Interviewer: The target is small ribosomal subunit protein eS19 from Candidatus Nanohaloarchaea: MTTVYDVKAEPLIQEVADNLQEEFEAPEWTKYVKSGSNRDNPPEQEDWYHIRSAAILRKIYTDGPLGVSKLRTIYGSRQDNGHGPEHHGKASGKVIRTALQNLEEADLVETEEGEGRKITDQGKSFLDEKSEKVI

The starting binder is a nanobody, numbered sequentially along its chain: DVQLVESGGGVVQPGGSLRLSCVASGYTFPIFSAGWYRQAPGKEREKVAHIGRTLPNRYADSAKGRFTISRDESKNTVYLQMNSLRPEDTAAYYCRAGLSGSKTWYWGQGTLVTVSS

Folding the sequences together gives this model.
């Protein structure tokens, strides 16, 4: 049986993101958030919110349980310049909290008190099934 | 031009039932996911039910056991069956749906549900 561990992350994340677009809507404010790292490309990727949600879901599958604080570290910016992180951290925290809420409402993750979010049986099956599609 | 059209609202006595319908018109792509929302006067809009493409249906705690969301793909229609209605269910009910081939989700115009004697 194919699992998340049998496939490359990037194709899986894109496949999951495409499916998540059909399960829940990206919040309206996501159109106004600058993710900032895609300086080489003219347009921002329209599905970035679902891509981030898919990446978070995969990370929770492999390394969960994970909380907002750890996920912000994983997907946060590097502090090479010693910037005040409050502005950037706030935007990252909102994205992560909202993505976790959407994933939990879809029954893909669940809150484990004191530990953050962990993968549900539904979430595991969902990811393994999508892994089989991209192998 | 895509339009979502709700129907089935009305005035009903407590304990009664209504079935709301939300149909995508304009001969467009199928509804792949949808939710029903409601807004009572002076209150914030709340989601009461959701039907996705592949994942289980979801319901607000206030709706569990009384409301059932469903889809008829042949009619490109999403339904909300509301049973055991209570006065606190009085609200404008809105459909919010995603259509295949579009990245935009759409709102319906709303249909009014009044539960009173």
């Amino acid at each position: 049986m194919t699992t998340v561990y049998d496939v490359k992350a990037e194709p899986l994340i894109q496949e999951v993101a495409d499916n998540l677009q059909e399960e829940f809507e990206a919040p309206e404010w996501t159109k106004y958030v600058k993710s900032g790292s895609n300086r080489d490309n003219p347009p921002e990727q329209e599905d970035w919110y679902h891509i981030r949600s898919a990446a978070i879901l995969r990370k929770i599958y492999t390394d969960g349980p994970l909380g907002v604080s750890k996920l912000r570290t994983i997907y946060g910016s590097r502090q090479d310049n010693g910037h005040g992180p409050e502005h950037h951290g706030k935007a990252s925290g909102k994205v992560i909290r909202t993505a976790l809420q959407n994933l939990e409402e879809a029954d893909l993750v669940e809150t484990e008190e004191g530990e953050g979010r962990k993968i549900t049986d539904q979430g595991k099956s969902f990811l393994d099934e999508k892994s089989e599609k991209v192998i | 031009d895509v339009q979502l059209v709700e129907s089935g609202g009305g005035v009903v006595q407590p304990g009664g039932s209504l079935r709301l319908s939300c149909v995508a018109s304009g001969y467009t792509f199928p509804i792949f996911s949808a939710g029903w929302y409601r807004q009572a006067p002076g209150k914030e809009r709340e989601k009461v039910a959701h039907i996705g493409r592949t994942l289980p249906n979801r319901y607000a705690d206030s709706a569990k056991g009384r409301f059932t969301i469903s889809r008829d793909e042949s009619k490109n229609t999403v339904y909300l069956q509301m049973n055991s209605l209570r006065p606190e269910d009085t609200a404008a009910y809105y459909c919010r749906a995603g259509l295949s081939g579009s990245k935009t989700w759409y709102w319906g115009q709303g249909t009014l549900v009044t539960v009173s004697s």

What is the site like?

Designer: It is acidic, with target Glu22, Glu23 and Glu105 on helices and Glu25 in a loop, alongside nonpolar Ala106, Leu108 and Phe126. The binder meets it mainly through CDR2, with help from CDR1 and CDR3. All the structures and binding effects here are inferred by computation, not observed.

Interviewer: Is F32W+R53N a stronger binder than the starting design, or a weaker one?

Designer: Neither; it is predicted to bind about equally. In CDR1, Trp32 rests against target Glu22 as Phe32 does. In CDR2, Asn53 trades arginine's salt bridge to Glu22 for hydrogen bonds, which may compensate. The starting design remains the current lead.

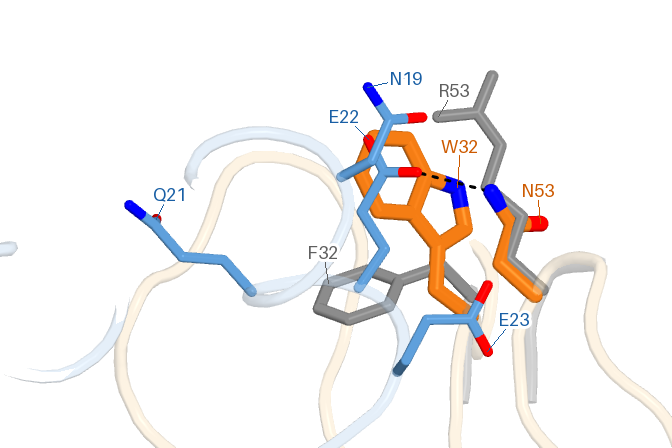
F32W+R53N near target Glu22 and Glu23, with old side chains gray, new ones orange and target residues blue. Here and below, any dashes link polar atoms that lie close in one sampled model; the text counts only contacts that most of the models share.

Interviewer: Is L55G+R96Y favourable or unfavourable?

Designer: Strongly unfavourable in the prediction, with no reliable binding arrangement. Binder Leu55 in CDR2 nestles against target Glu23, Leu108, Gln122 and Phe126, while Arg96 in CDR3 forms a salt bridge with Glu25. Glycine removes the nonpolar side chain and tyrosine the charge, so either could be responsible.

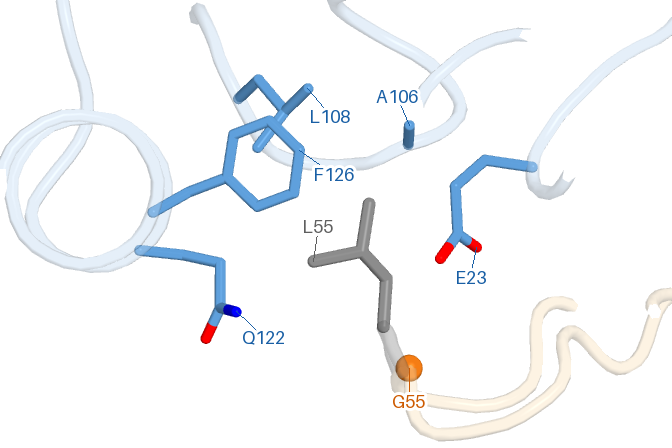
L55G laid onto the earlier pose, near target Glu23, Leu108, Gln122 and Phe126.

Interviewer: If built, would G52S+T54H beat the current lead?

Designer: Most likely yes, by the prediction, and it becomes the current lead. In CDR2, Gly52 only grazes the target, whereas Ser52 hydrogen-bonds to Glu23. His54 gives up threonine's bonds to Glu23 but bonds to target Asn19 and Glu22. Nearby, binder His50 switches its hydrogen bond from the backbone of Glu23 to that of Glu22. Spreading polar contacts along the helix may explain the gain.

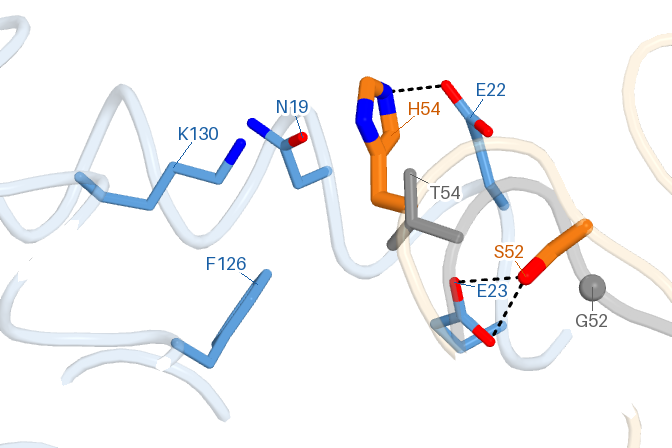
G52S+T54H beside target Asn19, Glu22 and Glu23.

Interviewer: Does S33L+R96A reduce affinity?

Designer: Yes, predicted affinity drops sharply, and the binder's placement becomes uncertain. Ser33 in CDR1 hydrogen-bonds to the backbone of target Glu22; leucine cannot do that and may crowd the spot. Alanine at 96 also forfeits the salt bridge to Glu25.

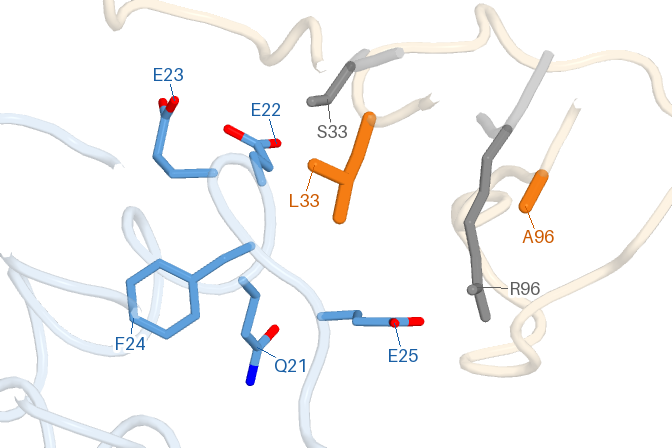
S33L+R96A near target Glu22, Phe24 and Glu25.

Interviewer: Does L55K+P56Y tend to improve binding or spoil it?

Designer: It is expected to spoil it badly, leaving no convincing complex. Lysine might seem suited to an acidic target, but position 55 faces Leu108 and Phe126, where a charge is probably unwelcome. Tyrosine also replaces the compact Pro56, which lies against target Gln122 and may stiffen CDR2.

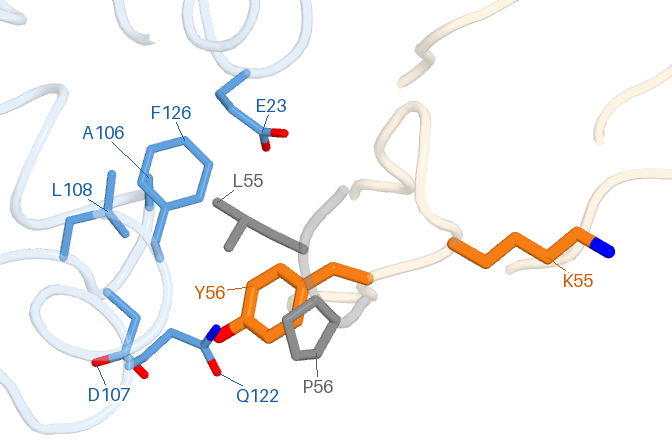
L55K+P56Y laid onto the earlier pose, near target Leu108, Gln122 and Phe126.

Interviewer: Does R96M+W105R damage the interface?

Designer: Yes, modelled binding suffers severely, with no dependable fit. Methionine cannot pair with target Glu25 as Arg96 does, and CDR3 loses the broad Trp105 ring lying against Glu22 and Glu25. Supplying an arginine at 105 instead does not rescue the mutant.

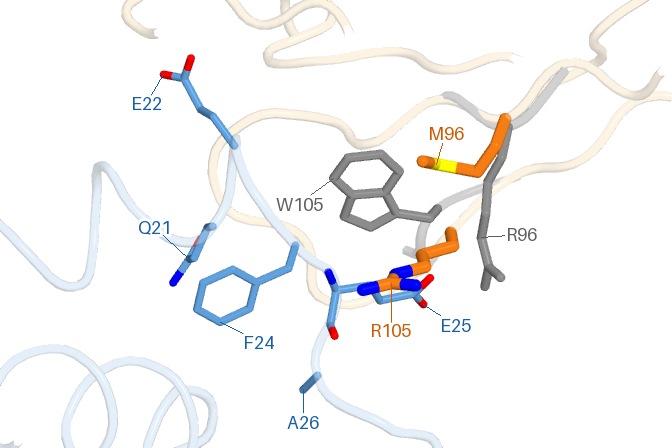
R96M+W105R laid onto the earlier pose, near target Glu22, Phe24 and Glu25.

Interviewer: Is F32W+L55T stronger or weaker than the current lead?

Designer: Weaker, as computed. Trp32 keeps the contact with target Glu22. Thr55 hydrogen-bonds to Glu23 but no longer reaches Leu108, Gln122 or Phe126, and binder His50 stops resting on Glu23. The shorter, more polar threonine is the likelier cause, though it is not tested alone.

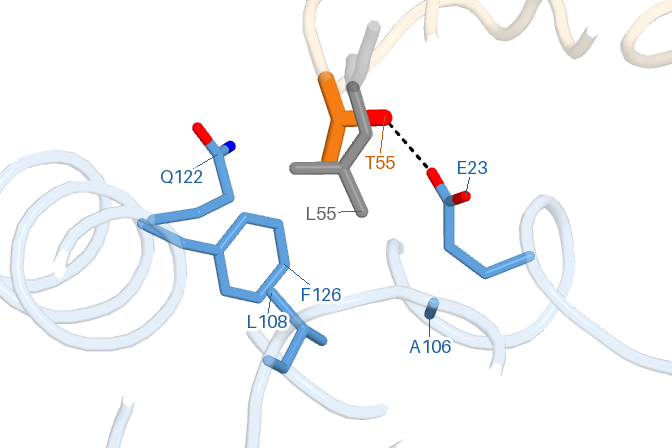
L55T near target Glu23, Leu108, Gln122 and Phe126.

Interviewer: Is P56T+R58I favourable for binding?

Designer: No, it is predicted to be very unfavourable. Thr56 adds hydrogen bonding to target Gln122. However, Arg58 in the current lead's CDR2 forms a salt bridge with Glu23 and a hydrogen bond to the Glu105 backbone, and isoleucine keeps only its contact with Ala106. Binder Ser33 and His50 lose contacts too, suggesting a wider loosening.

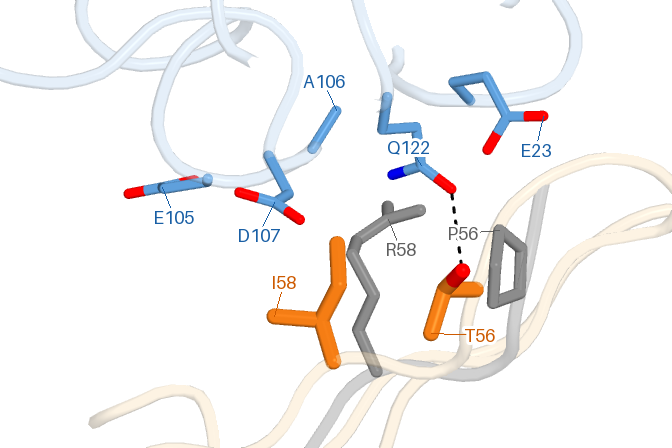
P56T+R58I near target Glu23, Glu105, Ala106 and Gln122.

Interviewer: Would L55I+W105H outdo the current lead?

Designer: Probably not; it is predicted to fall far short, with no trustworthy placement. Isoleucine is as nonpolar as leucine but branches closer to the backbone, so it may fit poorly against target Leu108 and Phe126. Histidine offers Glu22 and Glu25 a smaller ring than tryptophan. The two effects cannot be separated.

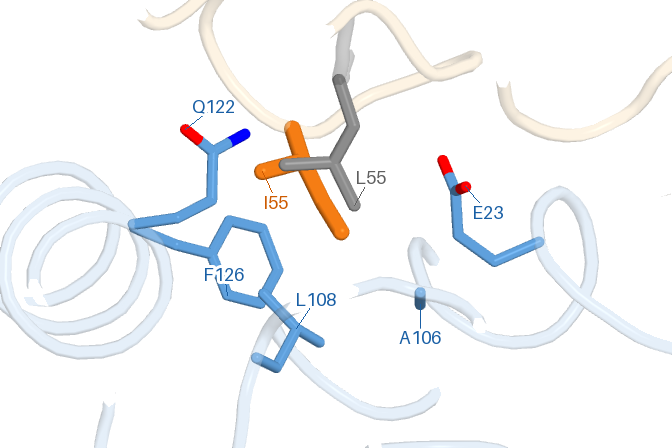
L55I near target Glu23, Leu108, Gln122 and Phe126.

Interviewer: Does L55Y+P56S lower affinity?

Designer: Yes, computed affinity falls steeply, and no clear binding mode emerges. Tyrosine may be too large for leucine's place beside target Leu108 and Phe126, while serine gives up the rigid proline ring against Gln122.

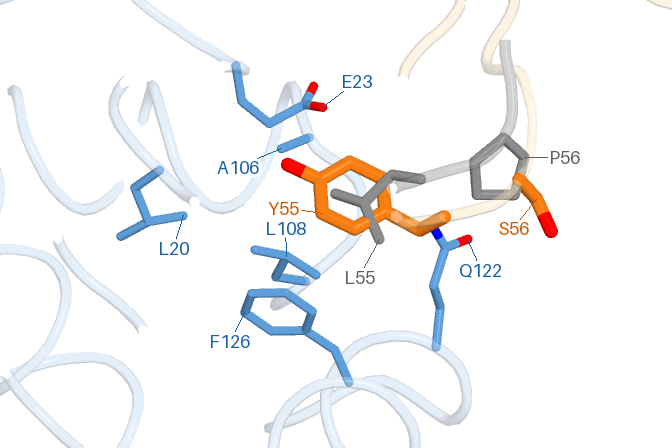
L55Y+P56S near target Glu23, Leu108, Gln122 and Phe126.

Interviewer: Does R53Y+K103N help binding or harm it?

Designer: It is predicted to harm it greatly, and the complex is poorly defined. Tyrosine removes Arg53's salt bridge to target Glu22, but so does asparagine in the earlier, neutral mutant, so ring bulk may matter more. Lys103 in CDR3 only brushes target Gln21, so its contacts explain little, though its charge may suit the acidic surroundings.

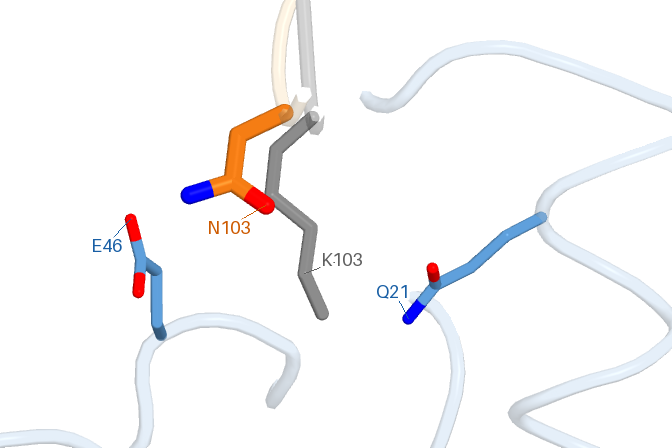
K103N laid onto the earlier pose, near target Gln21 and Glu46.

Interviewer: Does S52A+R58S hurt the interface?

Designer: Yes, predicted binding suffers heavily, with no credible docking. Both edits take a partner from target Glu23: alanine lacks Ser52's hydroxyl, and serine lacks Arg58's charge. Serine is probably also too short to reach Glu105 and Ala106.

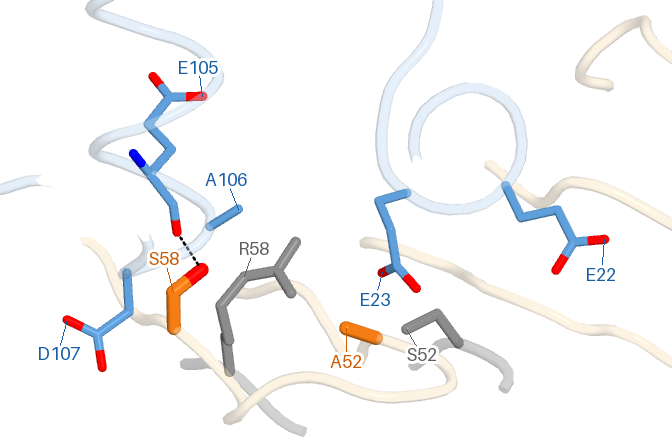
S52A+R58S near target Glu23, Glu105 and Ala106.

Interviewer: Is F29L+F32K a stronger binder or a weaker one?

Designer: A stronger one in the prediction, so both CDR1 edits join the current lead. The contacts don't explain why: neither residue at 29 touches the target consistently, and Lys32 leans on Glu22 just as Phe32 does. A positive charge near that glutamate could help, although no salt bridge appears.

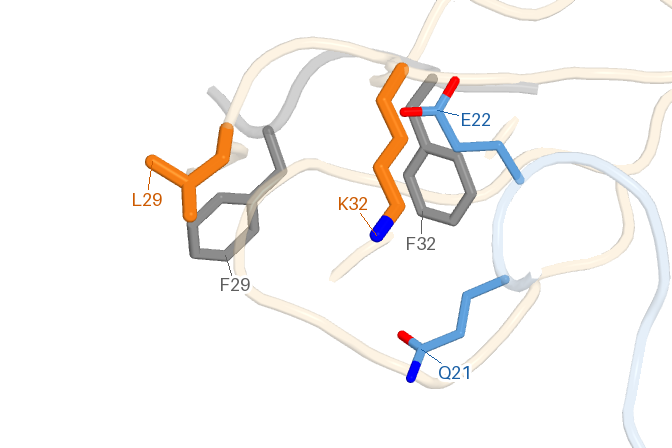
F29L+F32K near target Gln21 and Glu22.

Interviewer: Is S33G+R53N favourable or unfavourable?

Designer: Favourable, as modelled, and it becomes the current lead. Gly33 has hardly any of serine's contact with target Glu22, and Asn53 replaces the salt bridge there with a hydrogen bond. Meanwhile, binder Trp105 gains contact with Glu23 and Phe24, plus a backbone hydrogen bond to Glu25. Smaller residues may let CDR3 settle closer. R53N is neutral when paired with F32W earlier, but that different background does not let us credit glycine alone.

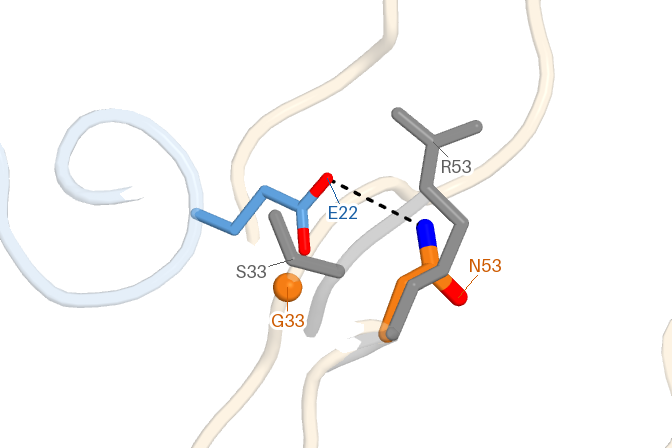
S33G+R53N beside target Glu22.

Interviewer: If built, would S52Y+R96G beat the current lead?

Designer: Probably not; its predicted binding is far weaker. Tyr52 presses against target Glu23 and Ala106 but loses serine's hydrogen bond, and Gly96 leaves Glu25 without its salt bridge. The binder shifts, with the hydrogen bonds from His50 and the Asn53 backbone moving from Glu22 to Glu23.

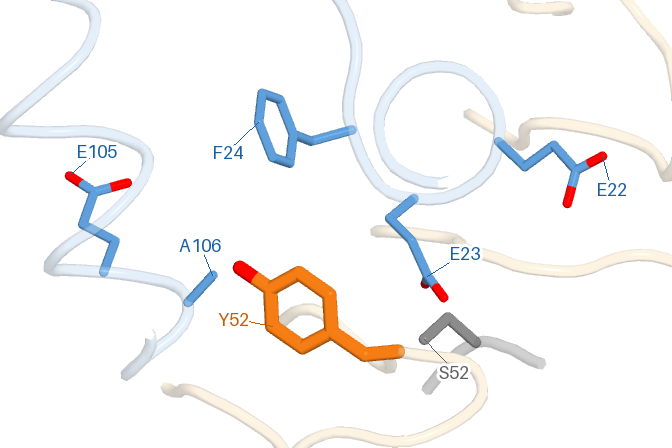
S52Y near target Glu22, Glu23 and Ala106.

Interviewer: Which design is best overall?

Designer: The one carrying F29L+F32K+S33G+G52S+R53N+T54H. It is predicted to bind far better than the start, with a confidently modelled interface in which binder Lys103 also forms a salt bridge with target Glu46. Its sequence is: DVQLVESGGGVVQPGGSLRLSCVASGYTLPIKGAGWYRQAPGKEREKVAHISNHLPNRYADSAKGRFTISRDESKNTVYLQMNSLRPEDTAAYYCRAGLSGSKTWYWGQGTLVTVSS

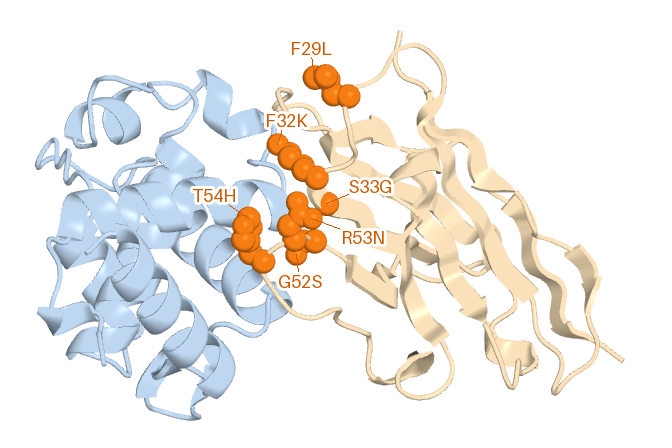
The final complex, with the target pale blue, the binder pale orange and side chains that differ from the start as orange spheres.

Interviewer: What does this target want from a binder?

Designer: The predictions favour hydrogen-bonding side chains around target Glu22 and Glu23, supplied by binder His50, Ser52, Asn53 and His54. They favour positive charges facing glutamates: Arg58 at Glu23, Arg96 at Glu25 and, less certainly, Lys103 at Glu46. They also favour close packing, with Leu55 against Leu108 and Phe126, Pro56 against Gln122, and Trp105 along Glu22 to Glu25. Lysine suits position 32, and a very small residue suits 33.

They argue against bulk at 33, aromatic rings at 52 or 53, and replacing Leu55, Pro56, Arg58, Arg96 or Trp105. Since every mutant carries paired edits, the case for any single position remains an inference.